# Mutating a nanobody against a DRBM domain

The starting design was a 126-residue nanobody modelled against a DRBM domain-containing protein from Fibularhizoctonia psychrophila.

Target: MSTFRIQLNNYIQDIYRVNDAVTYTQKQIGNVWKVKCYIKDNLYGEATSPTVAEAKENAAEQALIAHRAGKL

Starting nanobody: EVQLQASGGGLVQAGGSLRLSCAASGRTSNIYAMAWFRQAPGKEREFVTAIKWSDGETSYTDSVKGRFTISRDNAKNTVYLEMNSLKPEDTAVYYCATVRRTSLGGGGRYVYHLYWGQGTQVTVSS

Computed backbone of the complex, before any changes:
Amino acid sequence: MSTFRIQLNNYIQDIYRVNDAVTYTQKQIGNVWKVKCYIKDNLYGEATSPTVAEAKENAAEQALIAHRAGKL
Amino acid sequence: EVQLQASGGGLVQAGGSLRLSCAASGRTSNIYAMAWFRQAPGKEREFVTAIKWSDGETSYTDSVKGRFTISRDNAKNTVYLEMNSLKPEDTAVYYCATVRRTSLGGGGRYVYHLYWGQGTQVTVSS
């Protein structure tokens, strides 16, 4: 099973044929991490979790879904 | 916030038809796209179809092409899913989703906000 980060990267590479279209930022807020997932500098996903890894996975899943729903 | 209300699910025999609807209310400005996803028992939620709000461009997952049609009524902020030639494999909870697009600080960048409705059960008996 591939992670959502891998699934999103593969999906976006197929569309834009570039290696760095997906980027992440992270910020610790108290005892949780907030991660934002950008596709070509547009914000598509955002999640908060006790770990960076989980927040990245959830943000990537949100971004994949939102991009798939709006991209035709 | 935006609220999505999906309806029209039910039990139908294979080969039959159903029409789902999903109405958006609340913060409905800036709707960019609306979509249907489904989740069968024991499986992950999967994309079914979407329609872009500005021009009506549509997309479909391969397994529903030719059988399902998405349409929209912009005045009512509503999408419809016409499901024909239903198969037992189409049995799932169907979820409506919307994406709103807002500006991200200028410079032509955007934020895409994903919202989910509650699911409606579709059961196709053989």
């Amino acid at each position: 099973m591939s992670t959502f980060r891998i699934q999103l990267n593969n999906y976006i590479q197929d569309i834009y044929r570039v290696n760095d279209a997906v980027t992440y930022t992270q910020k610790q807020i108290g005892n949780v991490w907030k991660v934002k997932c950008y596709i070509k500098d547009n914000l598509y996903g955002e999640a908060t979790s006790p770990t960076v890894a989980e927040a990245k996975e959830n943000a990537a899943e949100q971004a994949l879904i939102a991009h798939r729903a709006g991209k035709l | 916030e935006v609220q999505l209300q999906a309806s029209g699910g039910g039990l139908v025999q294979a080969g039959g038809s159903l029409r789902l609807s999903c109405a958006a209310s609340g913060r409905t400005s800036n709707i960019y796209a609306m979509a249907w996803f489904r989740q069968a028992p024991g499986k992950e939620r999967e994309f079914v179809t979407a329609i872009k709000w500005s021009d009506g461009e549509t997309s479909y997952t391969d397994s529903v092409k030719g059988r399902f049609t998405i349409s929209r009524d912009n005045a009512k902020n509503t999408v419809y899913l016409e499901m024909n030639s239903l198969k037992p494999e189409d049995t799932a909870v169907y979820y409506c989703a919307t994406v709103r697009r807002t500006s991200l600080g200028g410079g032509g960048r955007y934020v895409y906000h994903l919202y989910w409705g509650q699911g409606t059960q579709v059961t196709v008996s053989s």

Residues are numbered sequentially along each chain, without an antibody numbering scheme. All structures and binding changes were computed predictions, and none was measured.

The nanobody sat across a strand and a helix of the target. In CDR3, Y110 and Y112 formed backbone hydrogen bonds with the target's strand residue L43, while V99 and L114 lay against the helix. Framework residues F37 and W116 met the target's I65, and F47 met its R68. CDR1 and CDR2 covered the helix end and the tail, which finishes at L72.

## K52R

The CDR2 mutation K52R gave a predicted gain. Lysine had only grazed the target's G70 and L72, whereas arginine rested against L72. Both are positively charged, so the benefit probably came from arginine's reach and broad, flat tip. This mutant became the best design so far.

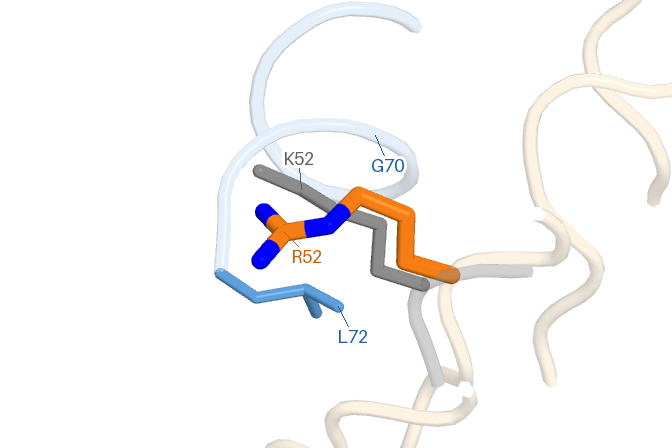
K52R beside the target's G70 and L72, with the old side chain gray, the new one orange and target residues blue. In every panel, a dashed line is a polar contact in that particular model; the description keeps to bonds found in a majority of the models.

## A50W/S59I

A50W/S59I, both in CDR2, caused a large predicted loss, and no reliable pose emerged. A50 had sat against the target's A69, with S59 skimming L72. Tryptophan may have been too bulky for a space occupied by a methyl group, although isoleucine could also have contributed.

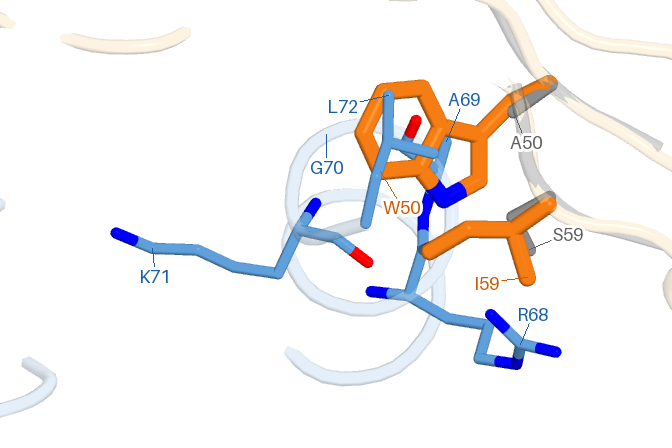
A50W/S59I laid onto the earlier design's pose, with target residues R68 to L72.

## Y110V/Y112M

Y110V/Y112M was a much poorer predicted binder. Both CDR3 tyrosines had hydrogen-bonded through their backbones to the target's L43, and Y112 had also covered its N42 and Y44. The mutant could not be placed with confidence. Valine and methionine can form the same backbone bonds, which suggests that at least one tyrosine side chain helped seat the loop.

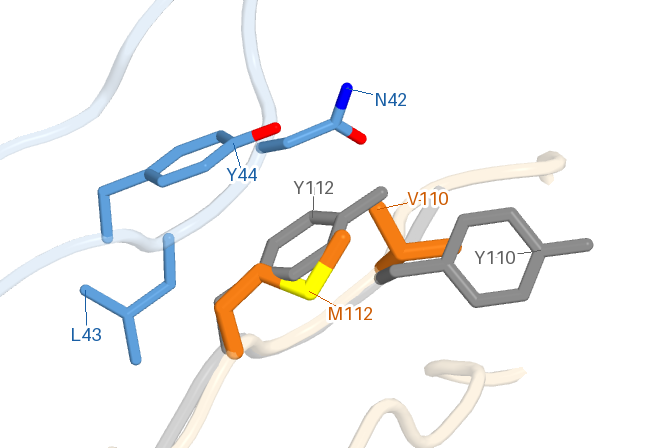
Y110V/Y112M near the target's N42, L43 and Y44.

## Y32R

Y32R, in CDR1, came out behind in the prediction. Tyrosine had lain on the target's G70, while arginine reached L72, touching it and hydrogen-bonding to its backbone. A salt bridge present in the K52R design, between the nanobody's R109 and the target's D41, also disappeared. The new bond apparently did not offset losing a ring against the exposed glycine backbone.

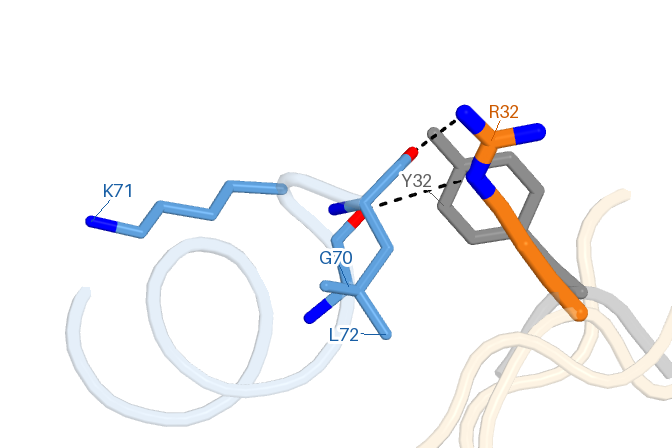
Y32R with the target's G70, K71 and L72.

## L114M

Predicted binding was sharply reduced by L114M in CDR3. Leucine had fitted against Q62 and I65 on the target helix, but methionine left the complex without a dependable pose. Since both are hydrophobic and similar in size, leucine's branched, less flexible shape probably mattered.

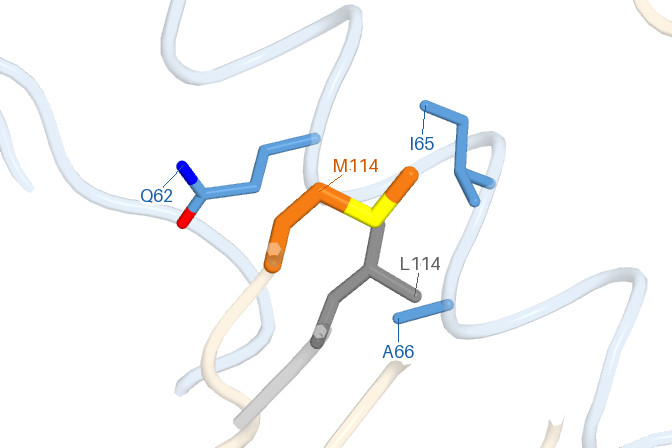
L114M next to the target's Q62, I65 and A66.

## R52Y/Y112E

R52Y/Y112E fell far behind in the prediction, and the nanobody adopted a different pose. Position 52 left the target's L72 for M1, S2 and I6. E112 abandoned the strand, forming a salt bridge with the target's R5 and contacting N9 and Y24. Replacing an aromatic ring with a charge may have undermined the original site, though R52Y was not tested separately.

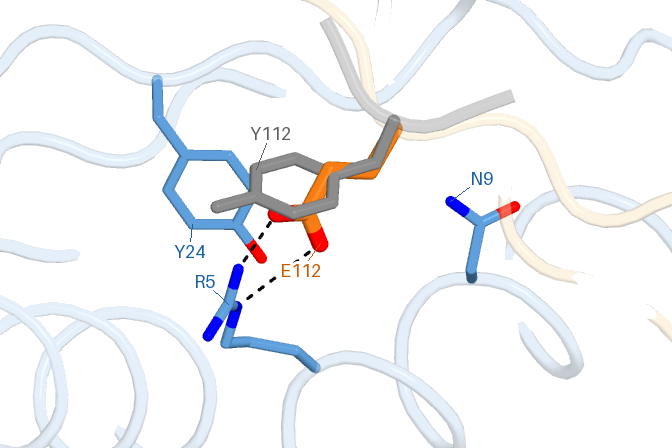
Y112E with the target's R5, N9 and Y24, the old binder laid onto the new pose.

## R109G/Y112F

The CDR3 pair R109G/Y112F produced a large predicted loss. F112 preserved tyrosine's contacts with the target's N42, L43 and Y44, but G109 lost the salt bridge to D41, and the pose shifted. Glycine may have loosened the loop, although an effect of the missing tyrosine hydroxyl could not be excluded.

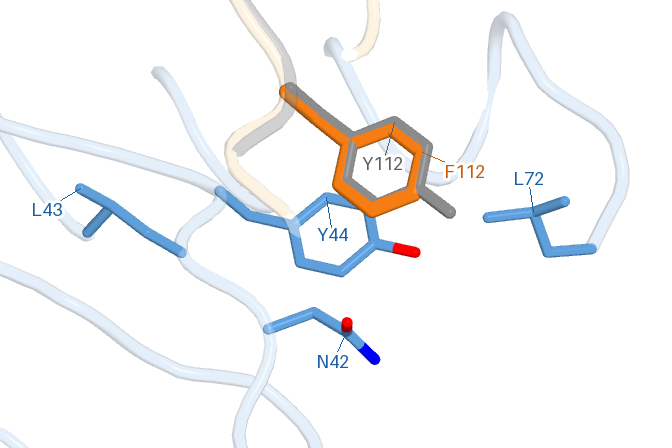
Y112F among the target's N42, L43, Y44 and L72.

## E57R/V111I

With E57R/V111I, predicted binding was essentially unchanged. Position 57 in CDR2 still touched the target's L72 despite the charge reversal, and position 111 in CDR3 still touched L43. The nanobody's R109 lost its bridge to the target's D41, suggesting that this bridge was dispensable. K52R remained the only mutation carried forward.

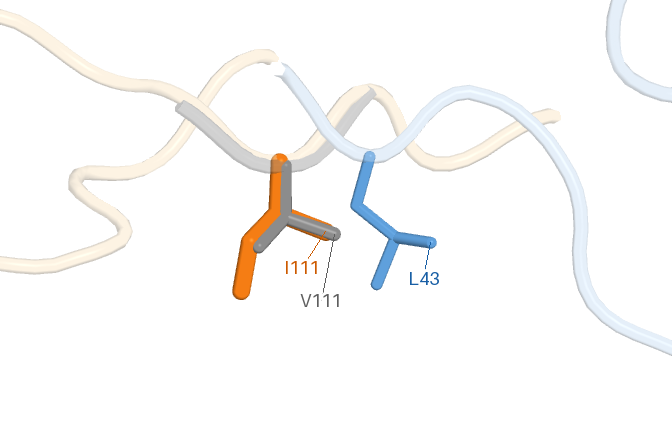
V111I against the target's L43.

## R109K/L114P

R109K/L114P was a poorer predicted binder. K109 stayed against the target's D41 without a salt bridge, while P114 kept contact with Q62 but exchanged I65 for A66. Proline shortens the side chain and constrains the backbone, so it may have fitted the helix less well, but the two effects were not separated.

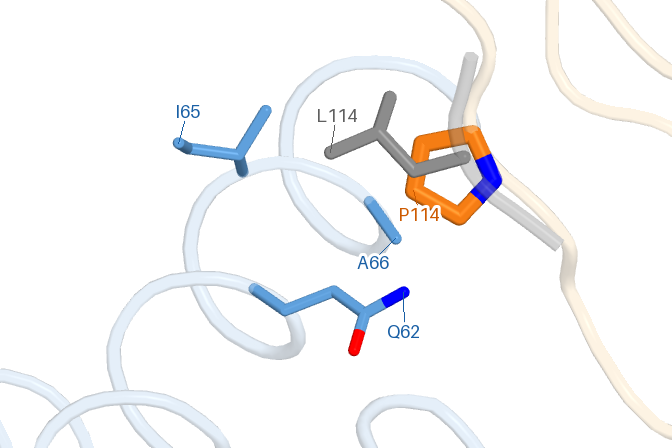
L114P beside the target's Q62, I65 and A66.

## V99L/V111R

V99L/V111R, both in CDR3, improved predicted binding and was carried forward. Leucine maintained valine's contact with the target's A66. R111 still lay along L43 and added a salt bridge to E46, a plausible fit for a hydrocarbon stem with a charged tip. Elsewhere, the nanobody's F47 replaced A35 against the target's A69, R109 lost its bridge to D41, and L114 left I65. Neither mutation could be credited alone.

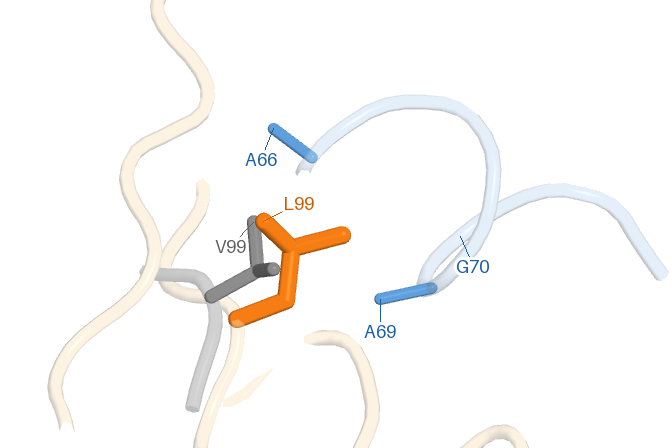
V99L with the target's A66, A69 and G70.

## E57F/Y110W

E57F/Y110W came out behind the best design so far in the prediction. F57 touched the target's L72 as glutamate had, W110 preserved the backbone bonds to N42 and L43, and the nanobody's L114 regained I65. The larger side chains found no new partners, and the contacts did not explain the loss.

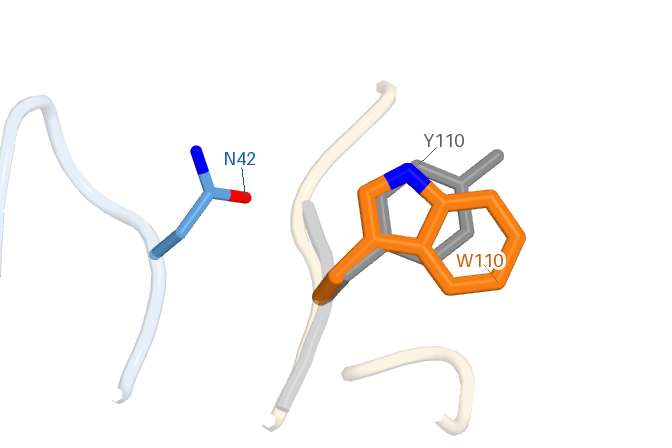
Y110W near the target's N42.

## A33M/G108R

A33M/G108R brought a predicted gain and became the best design so far. In CDR1, alanine had scarcely reached the target's A69, whereas methionine spread across A69, G70 and L72. In CDR3, glycine had only brushed the target's N42, while arginine lay against Y38 and formed a salt bridge with D41. Each longer side chain seemed to occupy unused surface with matching chemistry, though their shares of the gain were unknown.

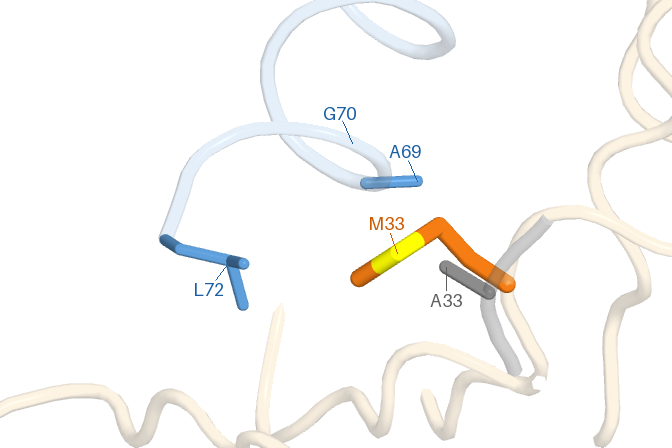
A33M beside the target's A69, G70 and L72.

## A35L/R108S

A35L/R108S was a far poorer predicted binder. Serine gave up arginine's contacts with the target's Y38 and D41. L35, in CDR1, pressed more fully on the target's A69, but the nanobody's M33 lost that contact, and F37 lost both I65 and A69. Leucine may have crowded its neighbours, compounding the loss of the salt bridge.

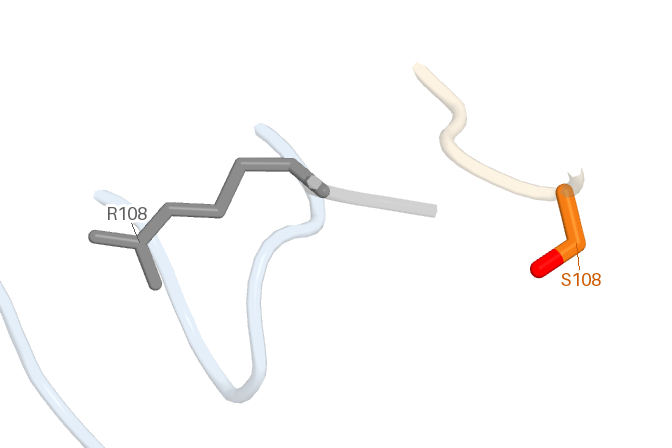
R108S, with the old binder laid onto the new pose and no target residue close enough to draw.

## E57I/T58L

Predicted binding dropped steeply with E57I/T58L in CDR2. I57 remained against the target's L72, and L58, like threonine, hardly reached it. However, the nanobody's S59 lost a hydrogen bond to the backbone of the target's K71, present in the best design so far. The two hydrophobic replacements may have disturbed the positioning of this segment.

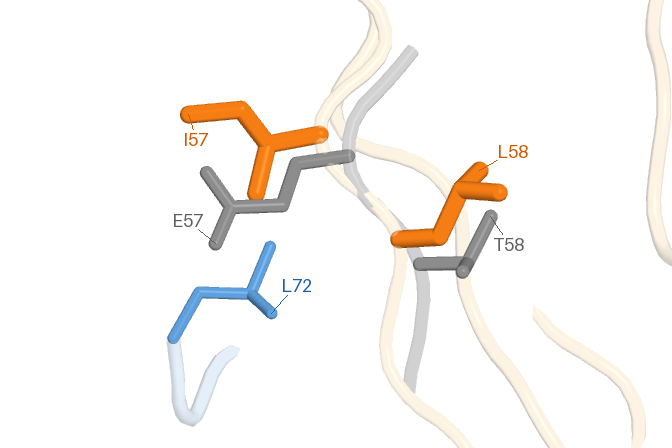
E57I/T58L near the target's L72.

## H113Y

H113Y, in CDR3, led to a large predicted loss. Histidine had made only marginal contact with the target's Q62, and tyrosine made no consistent contact at all. The neighbouring L114 lost its contact with the target's A69. An indirect effect on loop shape was possible, since the direct contacts hardly accounted for so large a change.

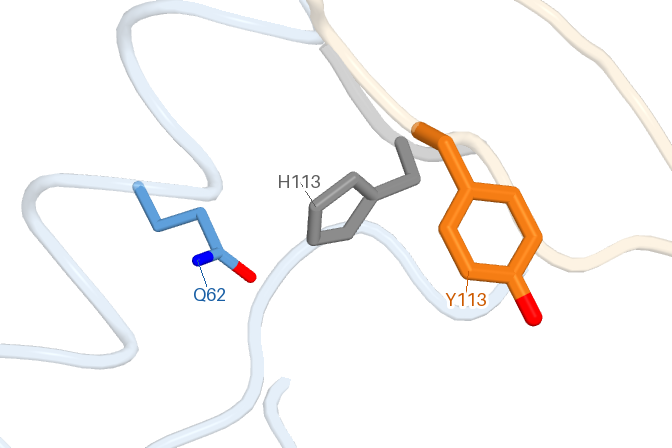
H113Y with the target's Q62.

## Y112P

Y112P came out far behind in the prediction and yielded no trustworthy pose. Proline lacks both the ring surface that had covered the target's N42 and Y44 and the amide hydrogen used in backbone pairing. It therefore probably disrupted both the packing and the attachment to the target's L43.

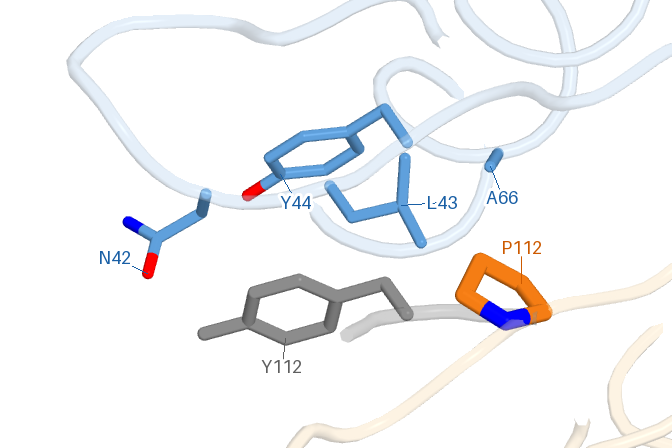
Y112P near the target's N42, L43, Y44 and A66.

## S59G/R111N

S59G/R111N greatly reduced predicted binding. Glycine removed serine's hydrogen bond to the target's K71 and most of its contact with L72. Asparagine still touched the target's L43 but, being short and neutral, could not form the salt bridge to E46. The nanobody's L104 also left L43, and L114 left A69. Losing polar anchors on both sides of the site was a likely cause.

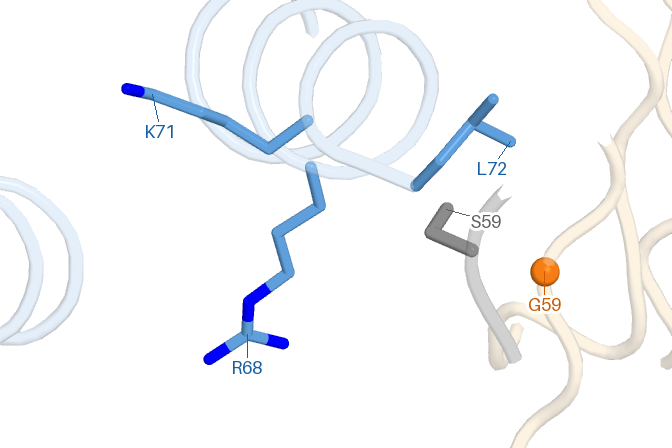
S59G beside the target's R68, K71 and L72.

## The best design overall

The best design combined A33M/K52R/V99L/G108R/V111R. It was a far better predicted binder than the starting nanobody, and its interface was modelled with confidence.

Final nanobody: EVQLQASGGGLVQAGGSLRLSCAASGRTSNIYMMAWFRQAPGKEREFVTAIRWSDGETSYTDSVKGRFTISRDNAKNTVYLEMNSLKPEDTAVYYCATLRRTSLGGGRRYRYHLYWGQGTQVTVSS

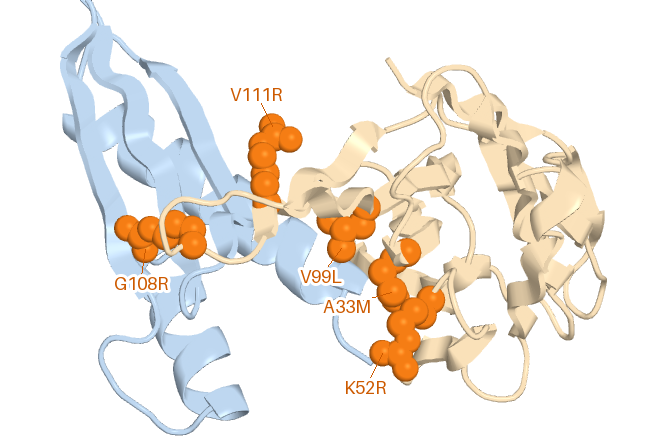
The whole final complex, with the target pale blue, the nanobody pale orange and side chains that differ from the start as orange spheres.

## What the predictions favored

Along the target's strand, the predictions favored backbone pairing between L43 and nanobody positions 110 and 112, with tyrosine at both. Arginines at 108 and 111 supplied positive charge for the target's D41 and E46 while packing against Y38 and L43, although each arrived with a second mutation.

The target's I65, A66 and A69 suited hydrophobic side chains: the nanobody's F37, F47, L99, L114 and W116. At the helix end and tail, the favored arrangement placed M33 across the target's A69, G70 and L72, R52 against L72, and S59 within hydrogen-bonding reach of the K71 backbone.

The clearest nanobody changes to avoid were the single mutations Y112P, L114M, H113Y and, less severely, Y32R. Paired mutants also argued, with less certainty, against other replacements of Y112, added bulk at 35 or 50, hydrophobic residues at 57 and 58, and short side chains in place of R108 or R111. Overall, the predictions favored extending side chains toward nearby target surface while preserving the strand pairing and the close fit against the helix.